Researcher: The target is a flagellar protein from Alcanivoracaceae, possibly just one domain of it: MKISADAVSQALSSVAHSALTPRQRVERVLNEVLTEERQTAVPEDLLPPVQQVNGVLRAYGVEFELSEHSGRTIIRLVDRESGEVIREIPPEELITLSERLEQIRGLLIRLTA

The starting binder is a nanobody: QVQLVESGGGLVQAGGTLKLSCAASGSISSIYRMAWYRQAPGKQRELVASINSLGDTDYADSVKGRFTISKDNAENTLYLRMNSLKPEDTAVYYCKAIEAYIGGAVHYWGQGTQVTVSS

Predicted starting complex, target first:
């Protein structure tokens, strides 16, 4: 019986990812999803895409918020318990995440398992 | 610096209603989240309800359907409307605010307001 390298790799990934906190799992998934370069149109109202993404992320103890500095909208990933700002992203990246919600959901579920 | 002042506590009969207020002042533009906590004698302080900068709310299971958190941004005041009060709701209620920044957060607490529910 032949055991594929994919089966071994998946087992190792599962063990490594089970050591991560829910917040760390989101950070890993966001890095993976956002390294794929895409052109994305940015709508004028960012609240709906933020809410869509937060519908997935809240279960992992994080969420995006909209903030304003010097007349610019800034999108910040925040730890819901501590209030720490984990990272800031541009609007284009938020829209990319909202367009890929099912990919993000699937990746987060695989890291939990 | 953020200052929080609670008011609206008092003595009420079971089944009654109270509305707590928390006036926020100071450098409040960076507040990410505000919340009500409570602490009964001999118990640890527990979350009652919270509201974030987008207006999303969360409630402890013990108060869902009875309590409503809201915020008046024009007055910088957080509210907790408490309906159908029970003796188990007797506690000191604290207002909390969280200021968020890169790599950290600052937590602010009010002095608390006593709520006593008589049977």
């Amino acid at each position: 019986m032949k055991i594929s390298a994919d089966a071994v790799s998946q087992a190792l990934s599962s063990v490594a990812h089970s050591a991560l906190t829910p917040r760390q799992r989101v950070e890993r998934v966001l890095n993976e999803v956002l390294t794929e370069e895409r052109q994305t149109a940015v709508p004028e109202d960012l609240l709906p895409p933020v809410q869509q993404v937060n519908g997935v992320l809240r279960a992992y103890g994080v969420e995006f918020e909209l903030s304003e500095h010097s007349g610019r909208t800034i999108i910040r990933l925040v730890d819901r318990e501590s209030g720490e700002v984990i990272r800031e992203i541009p609007p284009e990246e938020l829209i990319t995440l909202s367009e890929r919600l099912e990919q993000i959901r699937g990746l987060l579920i695989r890291l939990t398992a | 610096q953020v200052q929080l002042v609670e008011s609206g506590g008092g003595l009420v009969q079971a089944g009654g209603t109270l509305k707590l207020s928390c006036a926020a002042s100071g450098s409040i533009s960076s507040i990410y989240r505000m919340a009500w906590y409570r602490q009964a004698p001999g118990k640890q302080r527990e979350l009652v309800a919270s509201i974030n900068s987008l207006g999303d709310t969360d409630y402890a299971d013990s108060v869902k359907g009875r309590f409503t958190i809201s915020k008046d941004n024009a007055e910088n005041t957080l509210y907790l409307r408490m309906n159908s009060l029970k003796p188990e709701d007797t506690a000191v209620y604290y207002c909390k605010a969280i200021e968020a920044y890169i790599g950290g957060a600052v937590h602010y607490w009010g002095q608390g307001t006593q709520v006593t529910v008589s049977s």

Where do they meet?

Modeller: The site spans the target's strands around Glu63, Glu65 and Val85, a loop carrying Arg80, and helical residues including Leu47 and Arg58. The nanobody's CDR1 and CDR2 meet the glutamates and arginines, while CDR3 pairs its backbone with Val85. Numbering is sequential along each chain, not by an antibody scheme. All structures and outcomes here are model predictions, plausible but unverified.

Researcher: What do the binder swaps Asp58Lys and Gly103Asp do together?

Modeller: Predicted binding is greatly reduced. Asp58 forms a salt bridge with the target's Arg80, and Gly103 shares a backbone hydrogen bond with its Val85, but the variant cannot be placed reliably. Lysine may repel Arg80, though the two effects can't be separated.

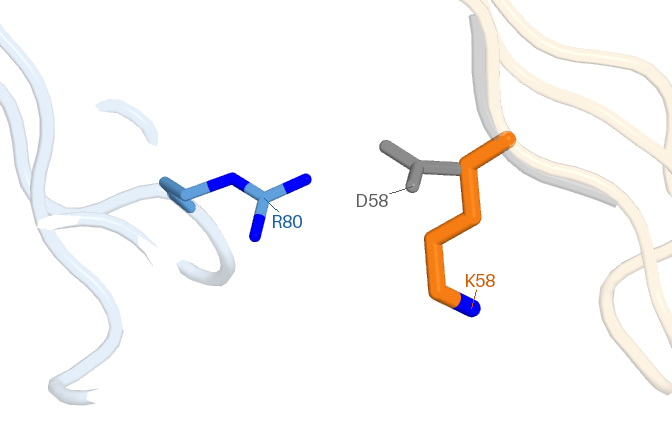
Asp58Lys, laid onto the earlier pose by Arg80, with the old side chain gray, the new one orange and target residues blue. Throughout, dashed lines are the polar contacts of just the one model drawn; the text follows the consensus of the predictions, so the two can differ.

Researcher: And Ile102Trp?

Modeller: Predicted binding is essentially unchanged. Isoleucine rests against the target's Val85 and Glu88. Tryptophan also reaches Ile86 and Arg87, but the binder's Gly103 loses its backbone bond, perhaps cancelling the gain. The starting design stays the baseline.

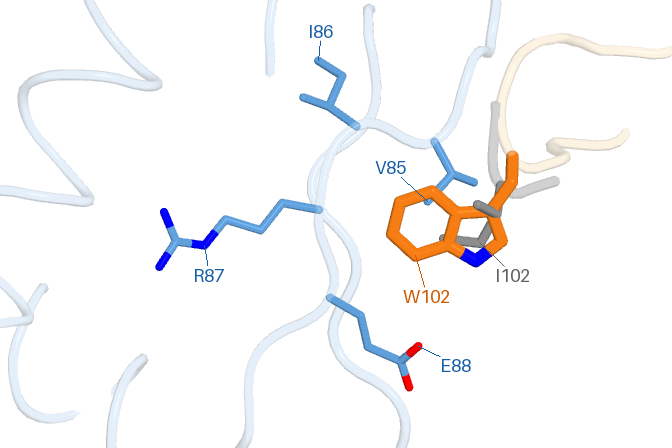
Ile102Trp with the target's Val85, Ile86, Arg87 and Glu88.

Researcher: How about Ser53Ile?

Modeller: It is much less likely to bind, by the model. Serine hydrogen-bonds to the target's Glu65, and with isoleucine no convincing complex emerges. A bulky hydrocarbon is probably a poor substitute for a small hydroxyl beside a carboxylate.

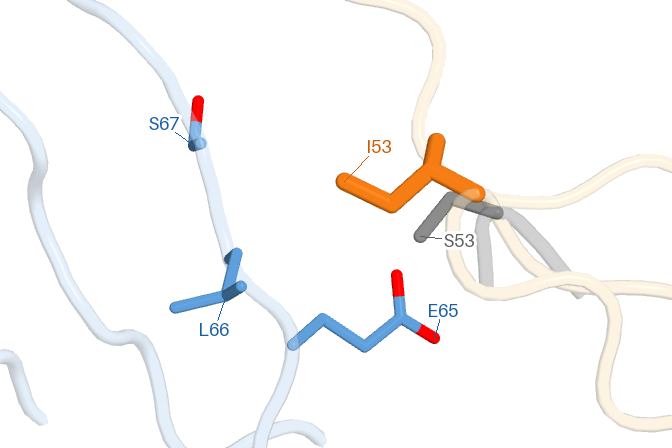
Ser53Ile with the target's Glu65, Leu66 and Ser67.

Researcher: What does Gly104Ser do?

Modeller: It is expected to help, and this design becomes the baseline. Glycine and serine both only graze the target's Gly83, Glu84 and Val85, so the contacts don't explain the gain. Serine might make CDR3 less floppy.

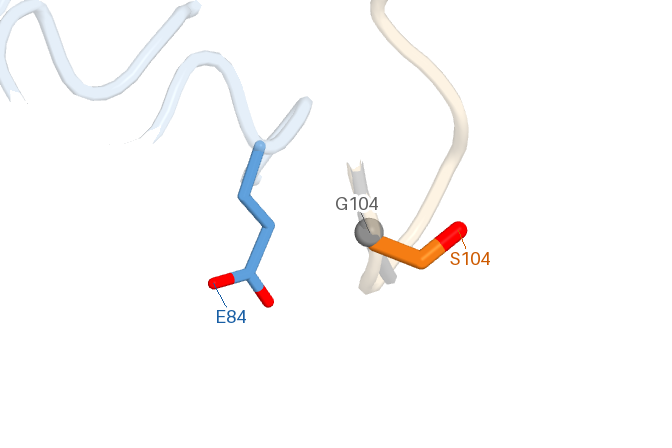
Gly104Ser beside the target's Glu84.

Researcher: And Asn52Tyr?

Modeller: That comes out ahead in the prediction. Asparagine's hydrogen bond to the target's Glu63 gives way to a ring lying against Arg80. The binder's Tyr32 now touches Arg80 too, Asp56 gains a salt bridge to it, and Arg33 no longer sits with its charge close to it. Aromatic rings suit arginine's flat, charged end, which may explain the benefit. Tyr52 joins Ser104 in the baseline.

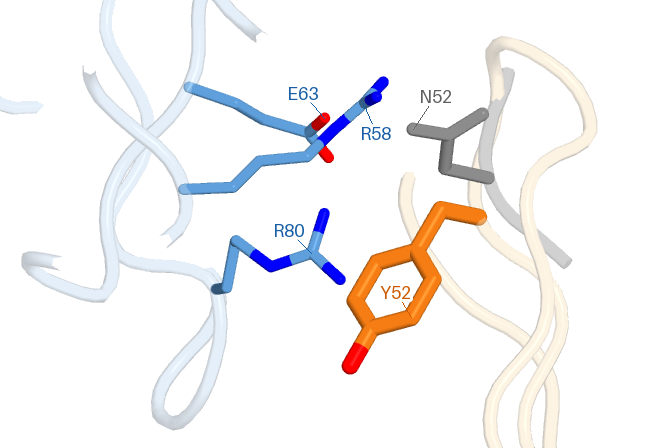
Asn52Tyr with the target's Arg58, Glu63 and Arg80.

Researcher: What about Arg33Lys?

Modeller: It makes no real difference in the prediction, so the baseline stands. Arginine hydrogen-bonds to the backbone of the target's Arg80 and Glu81. Lysine keeps only the bond to Arg80, suggesting the other matters little.

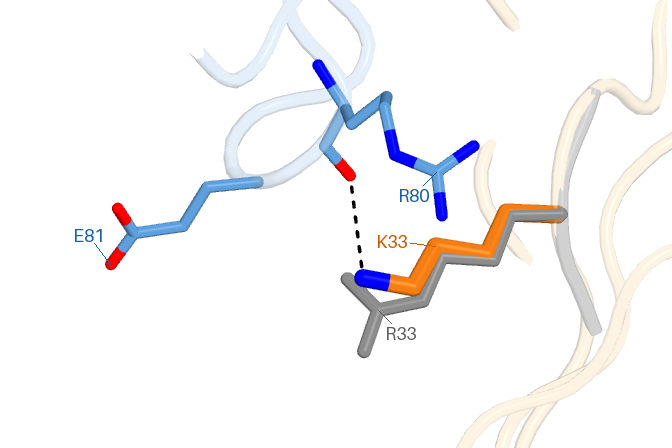
Arg33Lys with the target's Arg80 and Glu81.

Researcher: How does Tyr52Thr fare?

Modeller: It is expected to hurt. Threonine gives up the ring's contact with the target's Arg80 and just brushes Glu63. The binder's Tyr32 and Asp56 also lose Arg80, and Arg33's positive charge is near it again. That reversal suggests the ring organizes this patch.

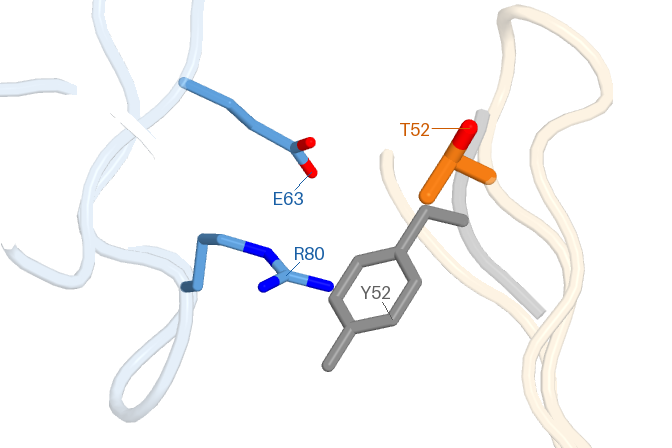
Tyr52Thr with the target's Glu63 and Arg80.

Researcher: What if Tyr32Phe and Arg33Lys come together?

Modeller: Predicted binding is improved, and both enter the baseline. Phe32 loses tyrosine's hydrogen bond to the target's Glu63 but still nestles against Glu63, Glu65, Val78, Arg80 and Gly83. Lys33 again holds only Arg80's backbone. The binder's Tyr52 gains contact with Glu63, and Leu54 a backbone hydrogen bond to Gln51. Since Arg33Lys alone is neutral, removing the hydroxyl probably lets the loops settle better, although that may depend on the lysine.

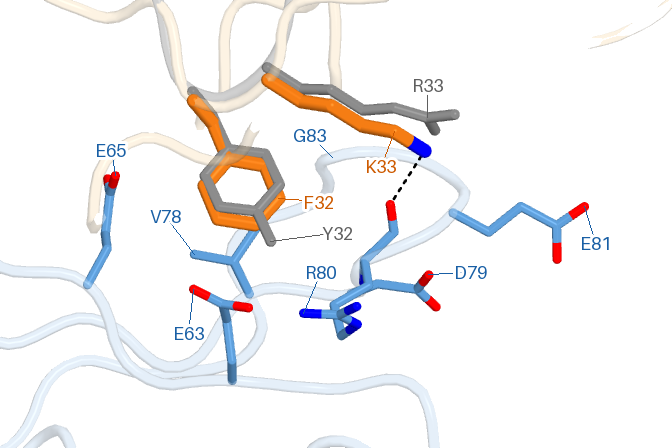
Tyr32Phe and Arg33Lys with target residues including Glu63, Glu65, Val78 and Arg80.

Researcher: And Phe32Asp?

Modeller: It falls far behind in the prediction. The ring's broad contact gives way to no dependable binding arrangement. Aspartate probably covers too little surface and is repelled by the target's Glu63 and Glu65.

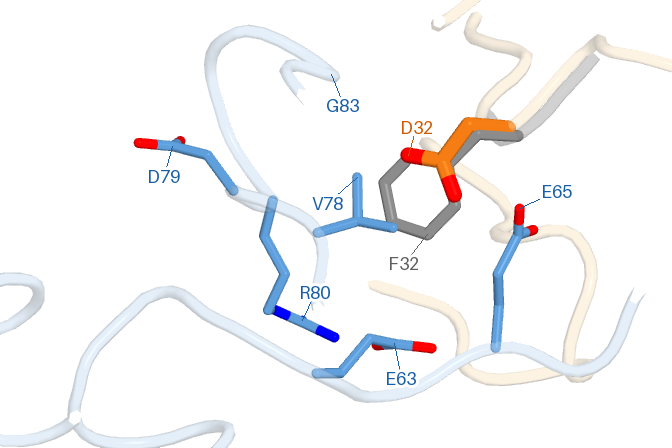
Phe32Asp, laid onto the earlier pose, with target residues including Glu63, Glu65, Val78 and Arg80.

Researcher: What happens with Gly103Leu?

Modeller: The design is less likely to bind, by the model. The backbone bond to the target's Val85 survives, so the contacts leave the loss unexplained. Leucine may restrict a backbone shape that glycine adopts easily.

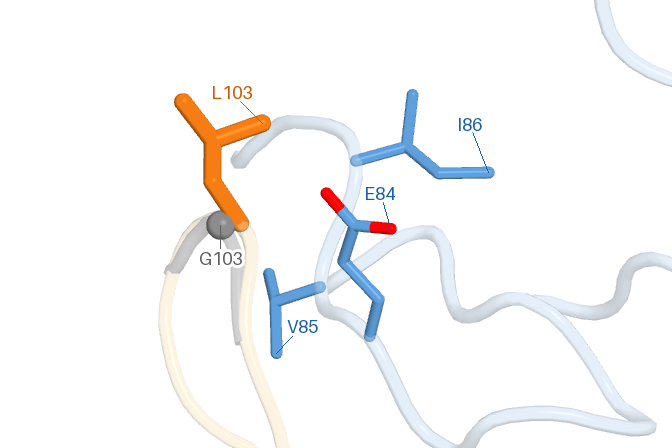
Gly103Leu with the target's Glu84, Val85 and Ile86.

Researcher: And Leu54Phe?

Modeller: That is expected to hurt badly. Leucine fits against the target's Leu47 and Glu65, and its backbone bonds to Gln51. With phenylalanine, the model finds no trustworthy fit. Both are hydrophobic, so the ring's size or shape is the likely problem.

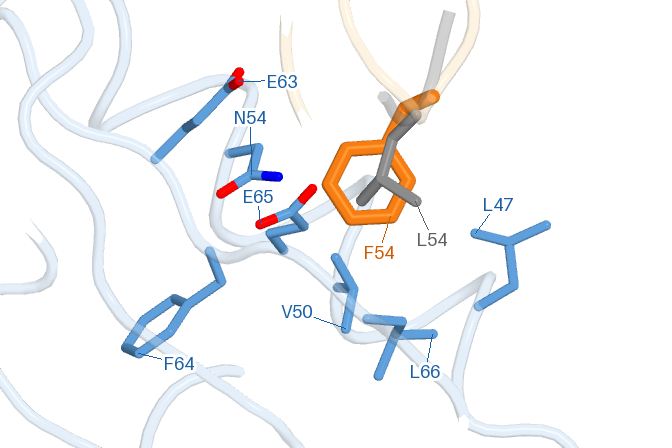
Leu54Phe with target residues including Leu47, Val50, Asn54 and Glu65.

Researcher: How do Tyr52Asn and Ile102Tyr do as a pair?

Modeller: They come out far behind in the prediction. In the baseline, Tyr52 leans on the target's Glu63 and Arg80, and Ile102 on Val85 and Glu88. The variant's placement is too uncertain to show what replaces these contacts, and this design alone can't apportion the loss.

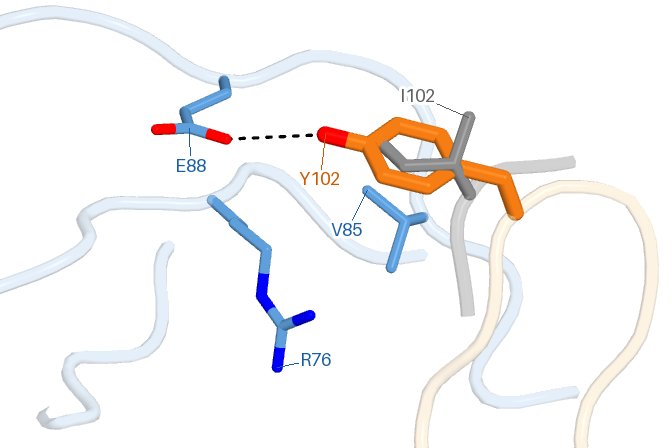
Ile102Tyr with the target's Arg76, Val85 and Glu88.

Researcher: What about Ser53Asn with Asp56Gly?

Modeller: Predicted binding is sharply reduced. Asn53 only skims the target's Glu65, where serine makes a hydrogen bond. Gly56 has no lasting contact, whereas aspartate bridges to the target's Arg58 and Arg80. The binder's His107 also loses its bond to Ser82's backbone. Either swap could be responsible.

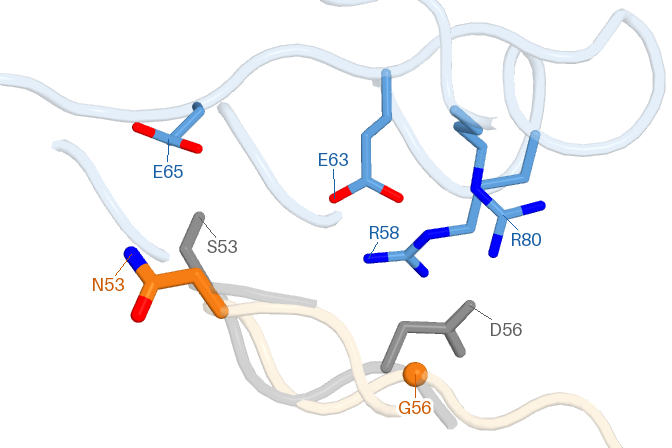
Ser53Asn and Asp56Gly with the target's Arg58, Glu63, Glu65 and Arg80.

Researcher: And Tyr52Asn alone?

Modeller: It is far less likely to bind, by the model. Without the ring against the target's Glu63 and Arg80, no reliable complex appears, so this swap could account for the loss seen alongside Ile102Tyr. The starting design does dock with asparagine here, suggesting the later swaps make the binder more dependent on tyrosine.

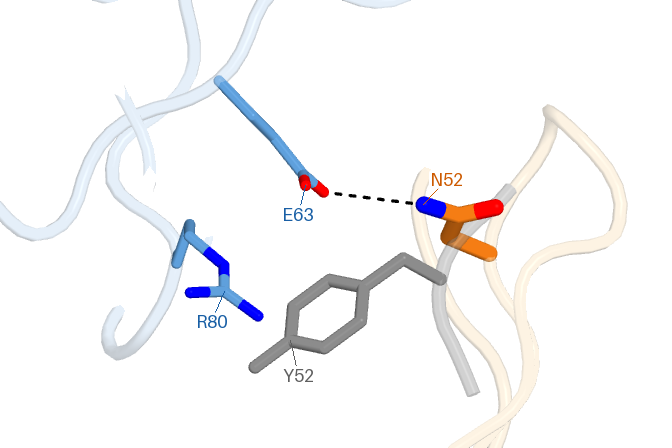
Tyr52Asn with the target's Glu63 and Arg80.

Researcher: What does Gly103Ile do?

Modeller: It is expected to hurt a great deal. Isoleucine loses the backbone bond to the target's Val85 and just grazes Glu84. The binder's Ser53 also lets go of Glu65, Ala100 of Arg76, and Ile102 of Glu88. Branching next to the backbone may distort the loop more than leucine does.

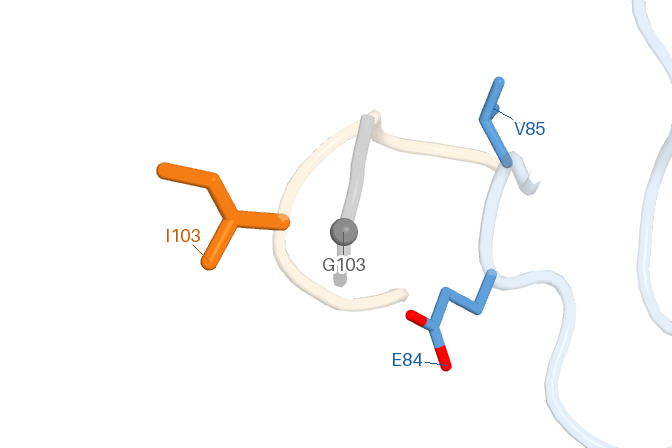
Gly103Ile with the target's Glu84 and Val85.

Researcher: And Tyr52His with Asp56Gln?

Modeller: Predicted binding drops steeply. Tyr52 and Asp56 both engage the target's Arg80, and the variant has no credible placement. Histidine offers a smaller ring and glutamine lacks the charge for salt bridges, but neither can be singled out.

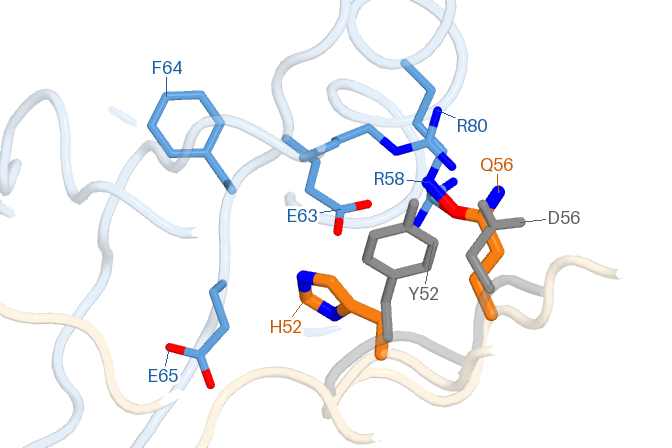
Tyr52His and Asp56Gln with target residues including Arg58, Glu63 and Arg80.

Researcher: Which design is best overall?

Modeller: The one carrying Tyr32Phe, Arg33Lys, Asn52Tyr and Gly104Ser. It is far ahead of the start in the prediction, though its modelled interface is only moderately confident. Its sequence is: QVQLVESGGGLVQAGGTLKLSCAASGSISSIFKMAWYRQAPGKQRELVASIYSLGDTDYADSVKGRFTISKDNAENTLYLRMNSLKPEDTAVYYCKAIEAYIGSAVHYWGQGTQVTVSS

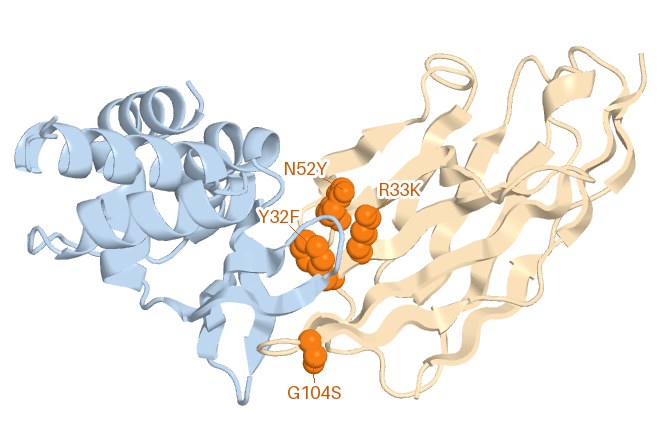
The whole final complex, target pale blue and binder pale orange, with side chains that differ from the start as orange spheres.

Researcher: So what does this target want from a binder?

Modeller: The predictions favor aromatic rings around the target's Glu63 and Arg80, supplied by Phe32 and Tyr52. They favor the binder's small, hydrogen-bonding Ser53 facing Glu65, and the aliphatic Leu54 against Leu47. The acidic Asp56 and Asp58 complement the target's arginines and look worth keeping, though neither is changed alone. In CDR3, the model prefers backbone pairing with Val85 through Tyr101 and Gly103, followed by serine at 104. Position 33 accepts arginine or lysine, and 102 isoleucine or tryptophan. The predictions argue against an acid at 32, small polar residues at 52, a bulky hydrophobe at 53, a phenyl ring at 54 and large side chains in place of Gly103.